The starting design is a helical minibinder of 89 residues, set against an ABM domain-containing protein from Actinomycetes. Its third helix lies across the target's helices and the neighbouring strands. All structures and outcomes here come from computation, and none was measured in an experiment.

Target sequence: MILIVLKAQIRPEKRTEWLAGIDRYTQQVRSEPGNISFDYYQNAGDENEFVLVEVFADSAAGDAHVATQHAQEFFPFMATVVAEKPRINYQNLDGDAWSEMAEVTPVD

Starting binder: DNHSSSAEERRAIRLILAALQEIREDYQKTGDKEKALEKLQKLREEIAEADIDSELKYRLFMGIAAAPVSDDIEEVLQDMIDLTEEFLQ

In silico complex, binder last:
């Protein structure tokens, strides 16, 4: 599985535009056969910091993803809204990206 | 952080690096952003067929896609050169 964690600092005056763009992009990426998940998160302590967590089935799915029209349009868009170069963690994992934490059981 | 690779993969990465360096050198001589972008699109096609590290391919594709909106294409070219060199270490 391919795991991608991307951290972006968004320009405050561009945040509304960014939210519209990332919502649209989320829907487009989730429609790809090789996408397992795509989620974005806003930092509770910094309203202009966003984290994307993306999971693709394998390297071939990742290759297909970057070839899409929507991916090719998204990165130029990011360049217009970020305050600095984003940070990326790209991992090619053997097996599932996630495991259940048996140590934590919800209480009633 | 060690991006070790096969001899064939390392050769493909070196060819991509040389192409990026040539595009940057030509841009330094001409200042022709449109020509540099045209050459980057041709290189993207070569990268698509290359059997190289999937992270490098992903990041180079995204860098090439974002290059047209950059105010400083020389910095974009240098950033891609630095990235590609990192994968040869």
């Amino acid at each position: 599985m391919i795991l991608i964690v991307l951290k972006a600092q968004i320009r405050p005056e561009k945040r509304t535009e960014w939210l519209a763009g990332i919502d649209r992009y989320t829907q487009q990426v989730r429609s790809e056969p090789g996408n397992i998940s795509f989620d974005y998160y806003q930092n509770a302590g910094d309203e202009n910091e966003f984290v994307l967590v993306e999971v693709f089935a394998d390297s071939a799915a990742g290759d297909a993803h970057v070839a899409t029209q929507h991916a090719q349009e998204f990165f130029p868009f990011m360049a217009t809204v970020v305050a600095e170069k984003p940070r990326i963690n790209y991992q090619n994992l053997d097996g599932d990206a996630w495991s259940e934490m048996a140590e934590v059981t919800p209480v009633d | 952080d060690n991006h070790s690779s096969s001899a064939e993969e390392r050769r493909a990465i070196r060819l991509i690096l040389a192409a990026l360096q040539e595009i940057r050198e030509d841009y330094q001589k001409t200042g022709d952003k449109e020509k540099a972008l045209e050459k980057l699109q041709k290189l993207r096609e070569e990268i698509a067929e290359a059997d190289i590290d999937s992270e490098l391919k992903y990041r180079l594709f995204m860098g090439i896609a974002a290059a047209p909106v950059s105010d400083d294409i020389e910095e974009v070219l240098q950033d891609m050169i630095d990235l590609t060199e990192e994968f040869l270490q």

On that third helix, the binder's Y58 nestles among target I4, H65, V66, F75, I88 and Y90, while its F61 and M62 both lean on target V66. Binder K57 forms a salt bridge with target D63, and binder E75 and D79, on the fourth helix, pair with target K85. Every mutation below is in the binder, and each mutant is built from and compared with the best design so far.

Q: What happens with R44Q in the second helix and A65G in the third?

A: Computed binding goes up, and both mutations are kept. The old side chains touched target Q72; now Q44 only grazes it, and G65 skims target F75 and P76. Binder F61 gains target F75, binder V69 gains T80, and binder S54 switches its hydrogen bond from Y90 to D63. Trimming may let the helix settle closer, though neither mutation can be credited alone.

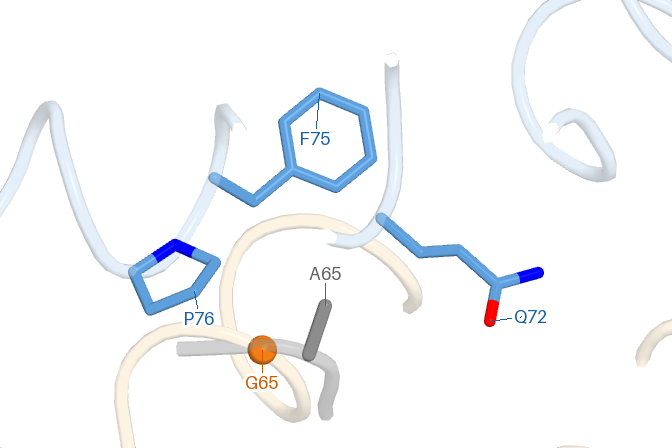
A65G near target Q72, F75 and P76, with the old side chain gray, the new one orange and target residues blue. The close-ups each come from a single predicted structure, whose polar contacts are dashed; only those that persist from model to model count as bonds in the text.

Q: How does the mutant with E55V and E75I fare?

A: It underperforms badly in silico. V55 still touches target Y90, as the glutamate did, but uncharged I75 gives up the salt bridge to target K85. Binder V69 also leaves target P76. The lost charge pair is a plausible cause, though the valine may contribute.

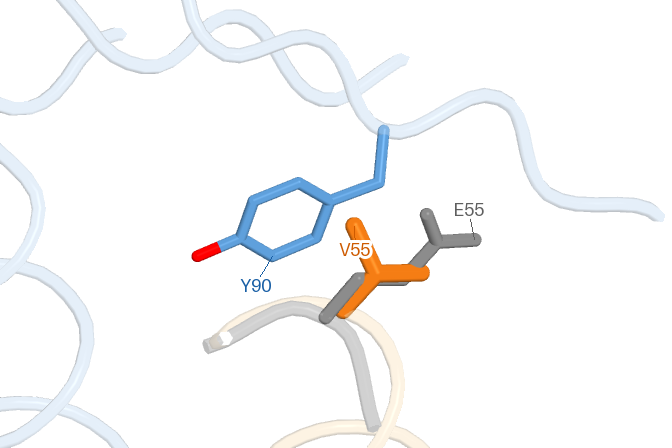
E55V beside target Y90.

Q: What about D1E at the N-terminus, together with K57M?

A: The pair is predicted to be tolerated, without gain, and is not kept. E1 merely brushes target N92. M57 forfeits the salt bridge but lies against target D63 and V66, so nonpolar contact may make up for the missing charge.

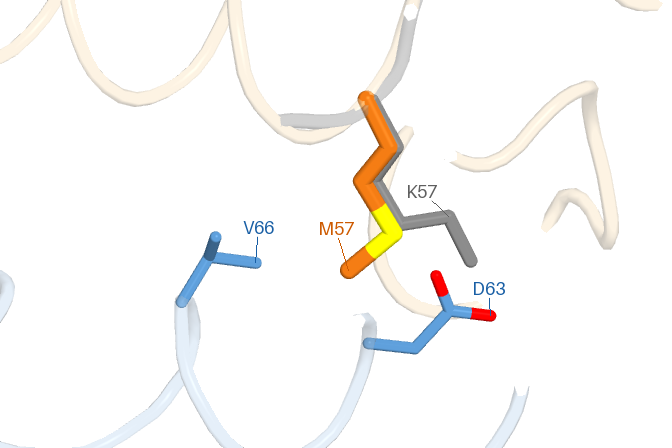
K57M with target D63 and V66.

Q: What follows from E55R and Y58L, both in the third helix?

A: Predicted affinity is far lower. R55 stays against target Y90 despite the reversed charge. L58 touches target V66, F75 and Y90 but misses I4, H65 and I88, suggesting that leucine cannot fill the space the tyrosine ring occupied.

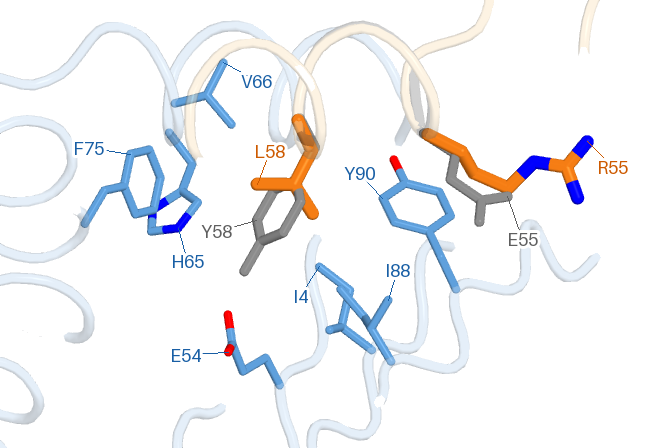
Y58L and E55R among target I4, H65, V66, I88 and Y90.

Q: How do E38A and F61M compare with the best design so far?

A: Computed binding is essentially unchanged, so neither is carried forward. Binder position 38 stays clear of the target. M61 retains the phenylalanine's contact with target V66 and loses F75, apparently at little cost.

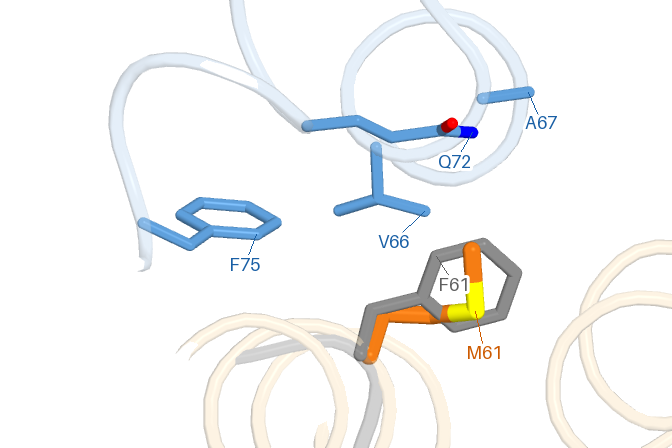
F61M near target V66, Q72 and F75.

Q: And F61W, combined with D79Q in the fourth helix?

A: This is predicted to be very damaging. The bulkier W61 keeps target V66 but trades F75 for A67 and Q72, and binder V69 loses target P76. Neutral Q79 hardly reaches target K85, where the aspartate made a salt bridge. Crowding, the missing charge or both could be responsible.

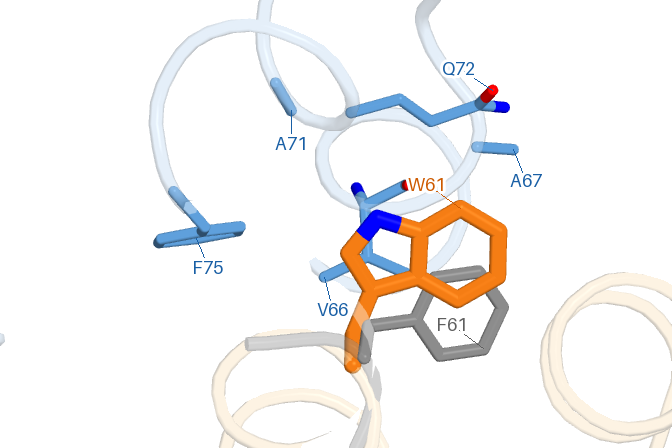
F61W near target V66, A67, Q72 and F75.

Q: What is the effect of I47V, K57R and Y58T together?

A: Computed binding goes down sharply. Binder position 47 remains outside the interface, and R57 preserves the salt bridge to target D63. Little T58, however, keeps only target Y90 from the tyrosine's surroundings. The binder shifts, its R59 leaving target I88 and its F61 leaving F75. Removal of the ring is the likeliest explanation.

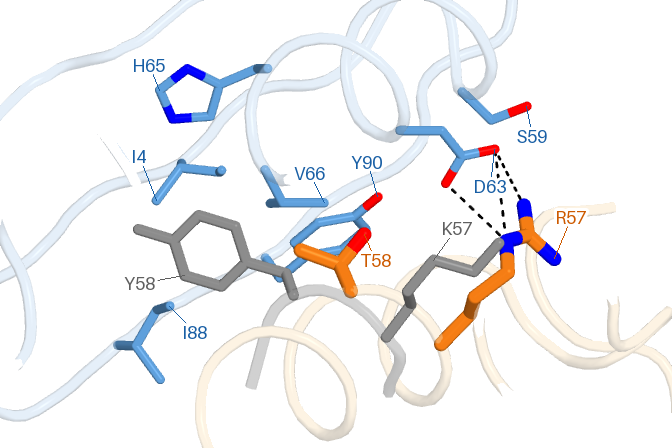
Y58T and K57R with target I4, D63, V66, I88 and Y90.

Q: What happens when K57R is paired with E55L?

A: Predicted affinity is much lower. R57 still pairs with target D63, while L55 spreads beyond target Y90 to I2, Q91 and N92. The binder moves, its Y58 and R59 both lose target I88, and its S54 loses the hydrogen bond to D63. The leucine's new contacts may come at the expense of the original seating.

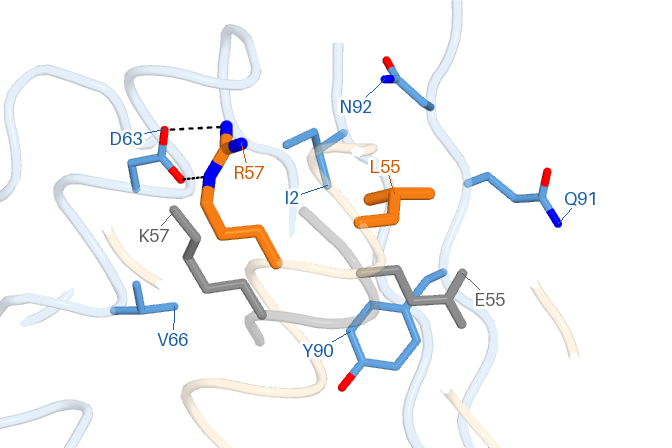
E55L and K57R with target I2, D63, Y90, Q91 and N92.

Q: How does the design respond to S54A and M62R?

A: The mutant underperforms severely in silico. Its position on the target cannot be modelled reliably, so the new contacts are unknown. Alanine lacks the hydroxyl that bonded to target D63, and arginine brings charge where methionine lay against target F75. Either could be costly.

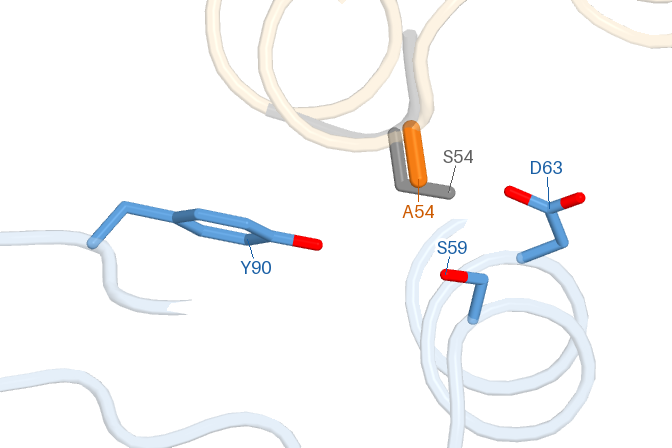
S54A near target S59, D63 and Y90.

Q: What do E55P and Y58Q do?

A: Computed binding goes down. P55 adds target Q91 and N92 to the existing Y90 contact. Q58 hydrogen-bonds to target D63, Y90 and the backbone of S59, but abandons I4, H65 and I88 as the binder shifts. These polar bonds seem not to replace the ring, although proline may also strain the helix.

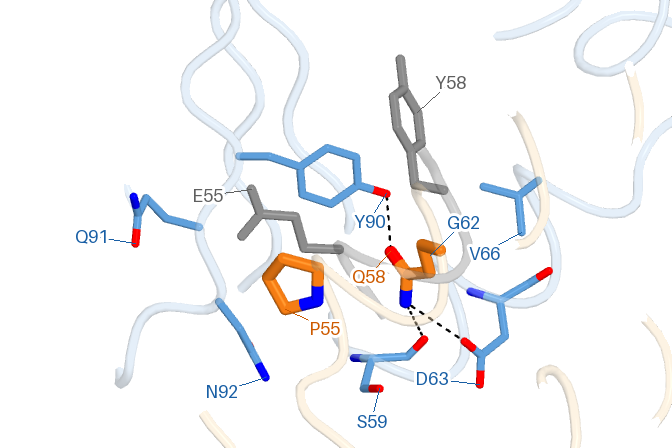
Y58Q and E55P with target S59, D63, V66 and Y90.

Q: What about D1R with F61I?

A: Predicted affinity is lower. R1 has no lasting contact with the target, and I61 holds target V66 while losing F75. Methionine lost that same contact without penalty, so contacts alone do not explain the drop. Isoleucine's stiffer, branched shape may fit less well.

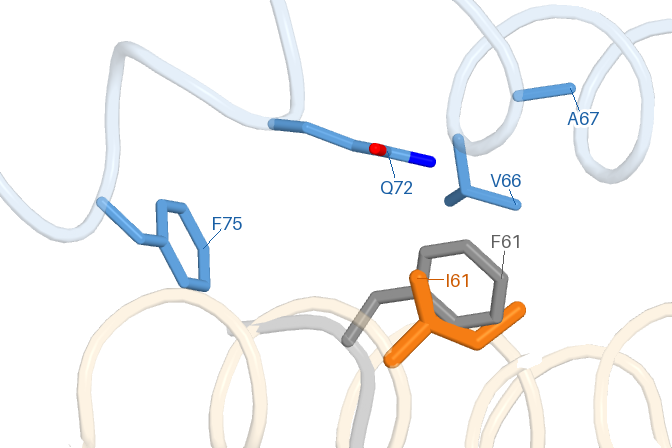
F61I near target V66, Q72 and F75.

Q: What comes of combining A48L, K57R and F61M?

A: The mutant outperforms the best design so far in silico, and all three mutations are kept. From the second helix, L48 reaches target V66 and A67, which the alanine did not. R57 adds V66 while keeping the D63 salt bridge, and M61 now touches target Q72 as well as V66 and F75. Fuller coverage around V66 probably helps, though the individual contributions are not separated.

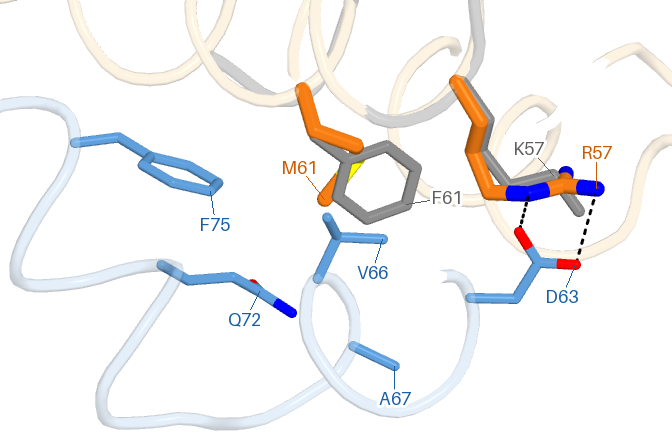
F61M and K57R with target D63, V66, A67, Q72 and F75.

Q: How does the mutant carrying R57A and D79W fare?

A: It is predicted to be highly damaging. A57 loses target V66 and scarcely reaches D63, and W79 no longer engages target K85, so both salt bridges vanish. Binder M61 also loses target F75. Unlike the earlier methionine, alanine offers little nonpolar contact in return.

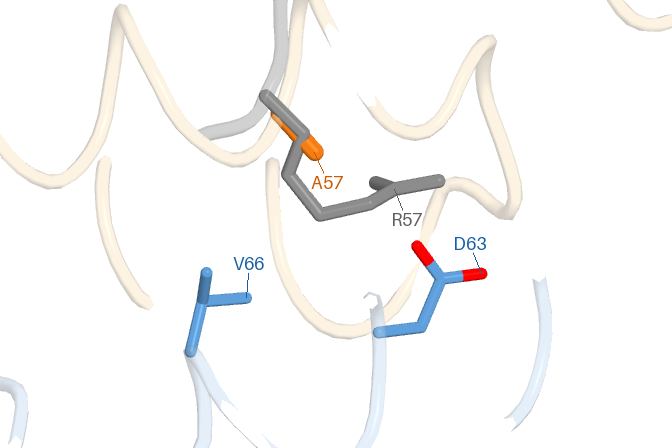
R57A beside target D63 and V66.

Q: What is the result of R57P, Y58E and A66N?

A: Computed binding goes down steeply, and no dependable placement of the binder emerges. Proline removes the partner of target D63 and may distort the helix, while glutamate puts charge where the tyrosine had largely nonpolar neighbours. Binder A66 only skimmed target P76 and A79, so the asparagine's role is unclear.

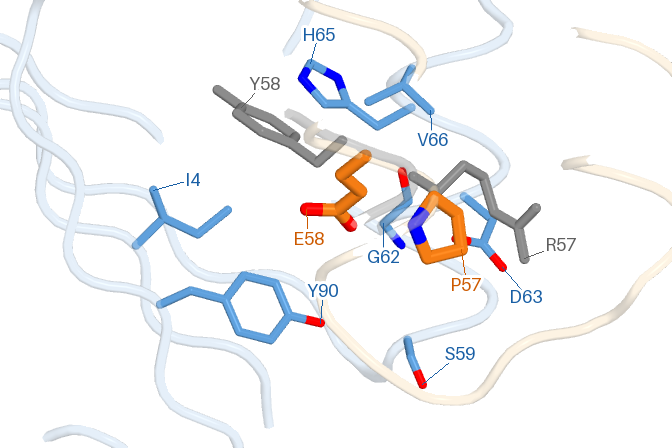
Y58E and R57P near target I4, D63, H65, V66 and Y90.

Q: What happens with S4Y in the N-terminal loop and P68M in the third helix?

A: The pair is predicted to be advantageous and is kept. Neither position touches the target steadily before or after, so contacts do not account for the gain. Replacing proline might steady the binding helix, but that is conjecture.

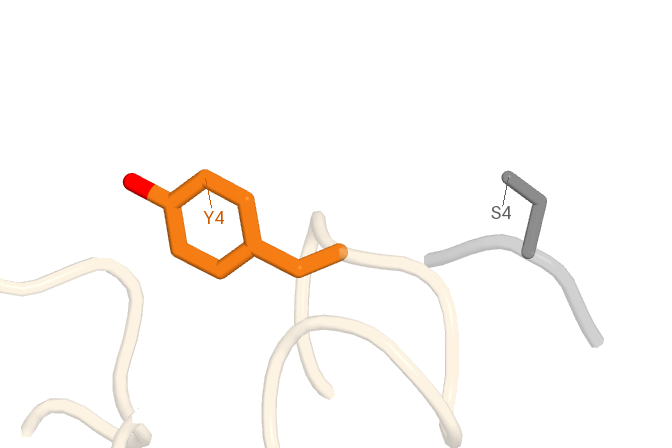
S4Y, with the old binder laid onto the new pose and no target residue near enough to draw.

Q: What about K35T and I47V, both in the second helix?

A: Predicted affinity stays about level, and neither is adopted. Both positions remain away from the target, which fits the lack of effect.

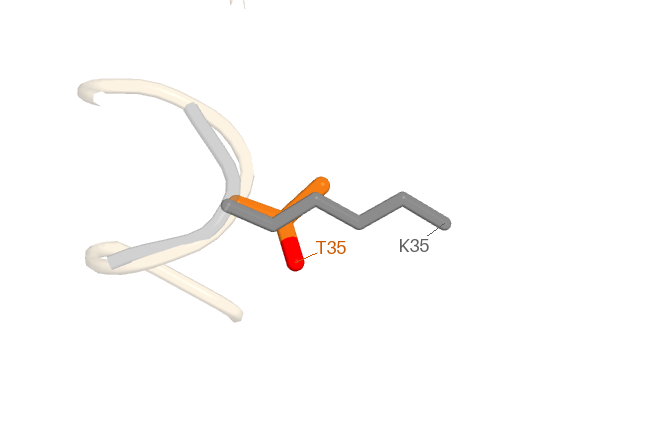
K35T, with no target residue near enough to draw.

The best design overall carries S4Y, R44Q, A48L, K57R, F61M, A65G and P68M. It far outperforms the start in silico, and its interface is modelled with confidence.

Final binder: DNHYSSAEERRAIRLILAALQEIREDYQKTGDKEKALEKLQKLQEEILEADIDSELRYRLMMGIGAAMVSDDIEEVLQDMIDLTEEFLQ

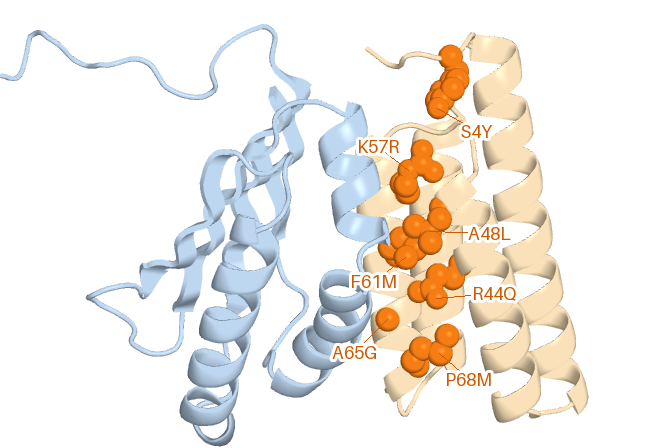
The final complex, with the target pale blue, the binder pale orange and side chains that differ from the start as orange spheres.

For this target, the predictions favor a tyrosine at binder position 58, filling the site lined by target I4, H65, V66, I88 and Y90. They also favor covering target V66 and F75 with nonpolar side chains: leucine at binder position 48, methionine or phenylalanine at 61, and methionine at 62. Target D63 is served by a hydrogen bond from binder S54 and a long side chain at 57, arginine in the best design, though methionine is tolerated. Acidic residues at binder positions 75 and 79 complement target K85, and small glycine at 65 accompanies a gain.

The predictions disfavor smaller or charged replacements for binder Y58, tryptophan or isoleucine at 61, arginine at 62, alanine or proline at 57, and loss of the acids facing target K85. Every mutant that replaces binder E55, beside target Y90, also underperforms in silico. Because mutations always come in groups, these preferences are inferences from combinations.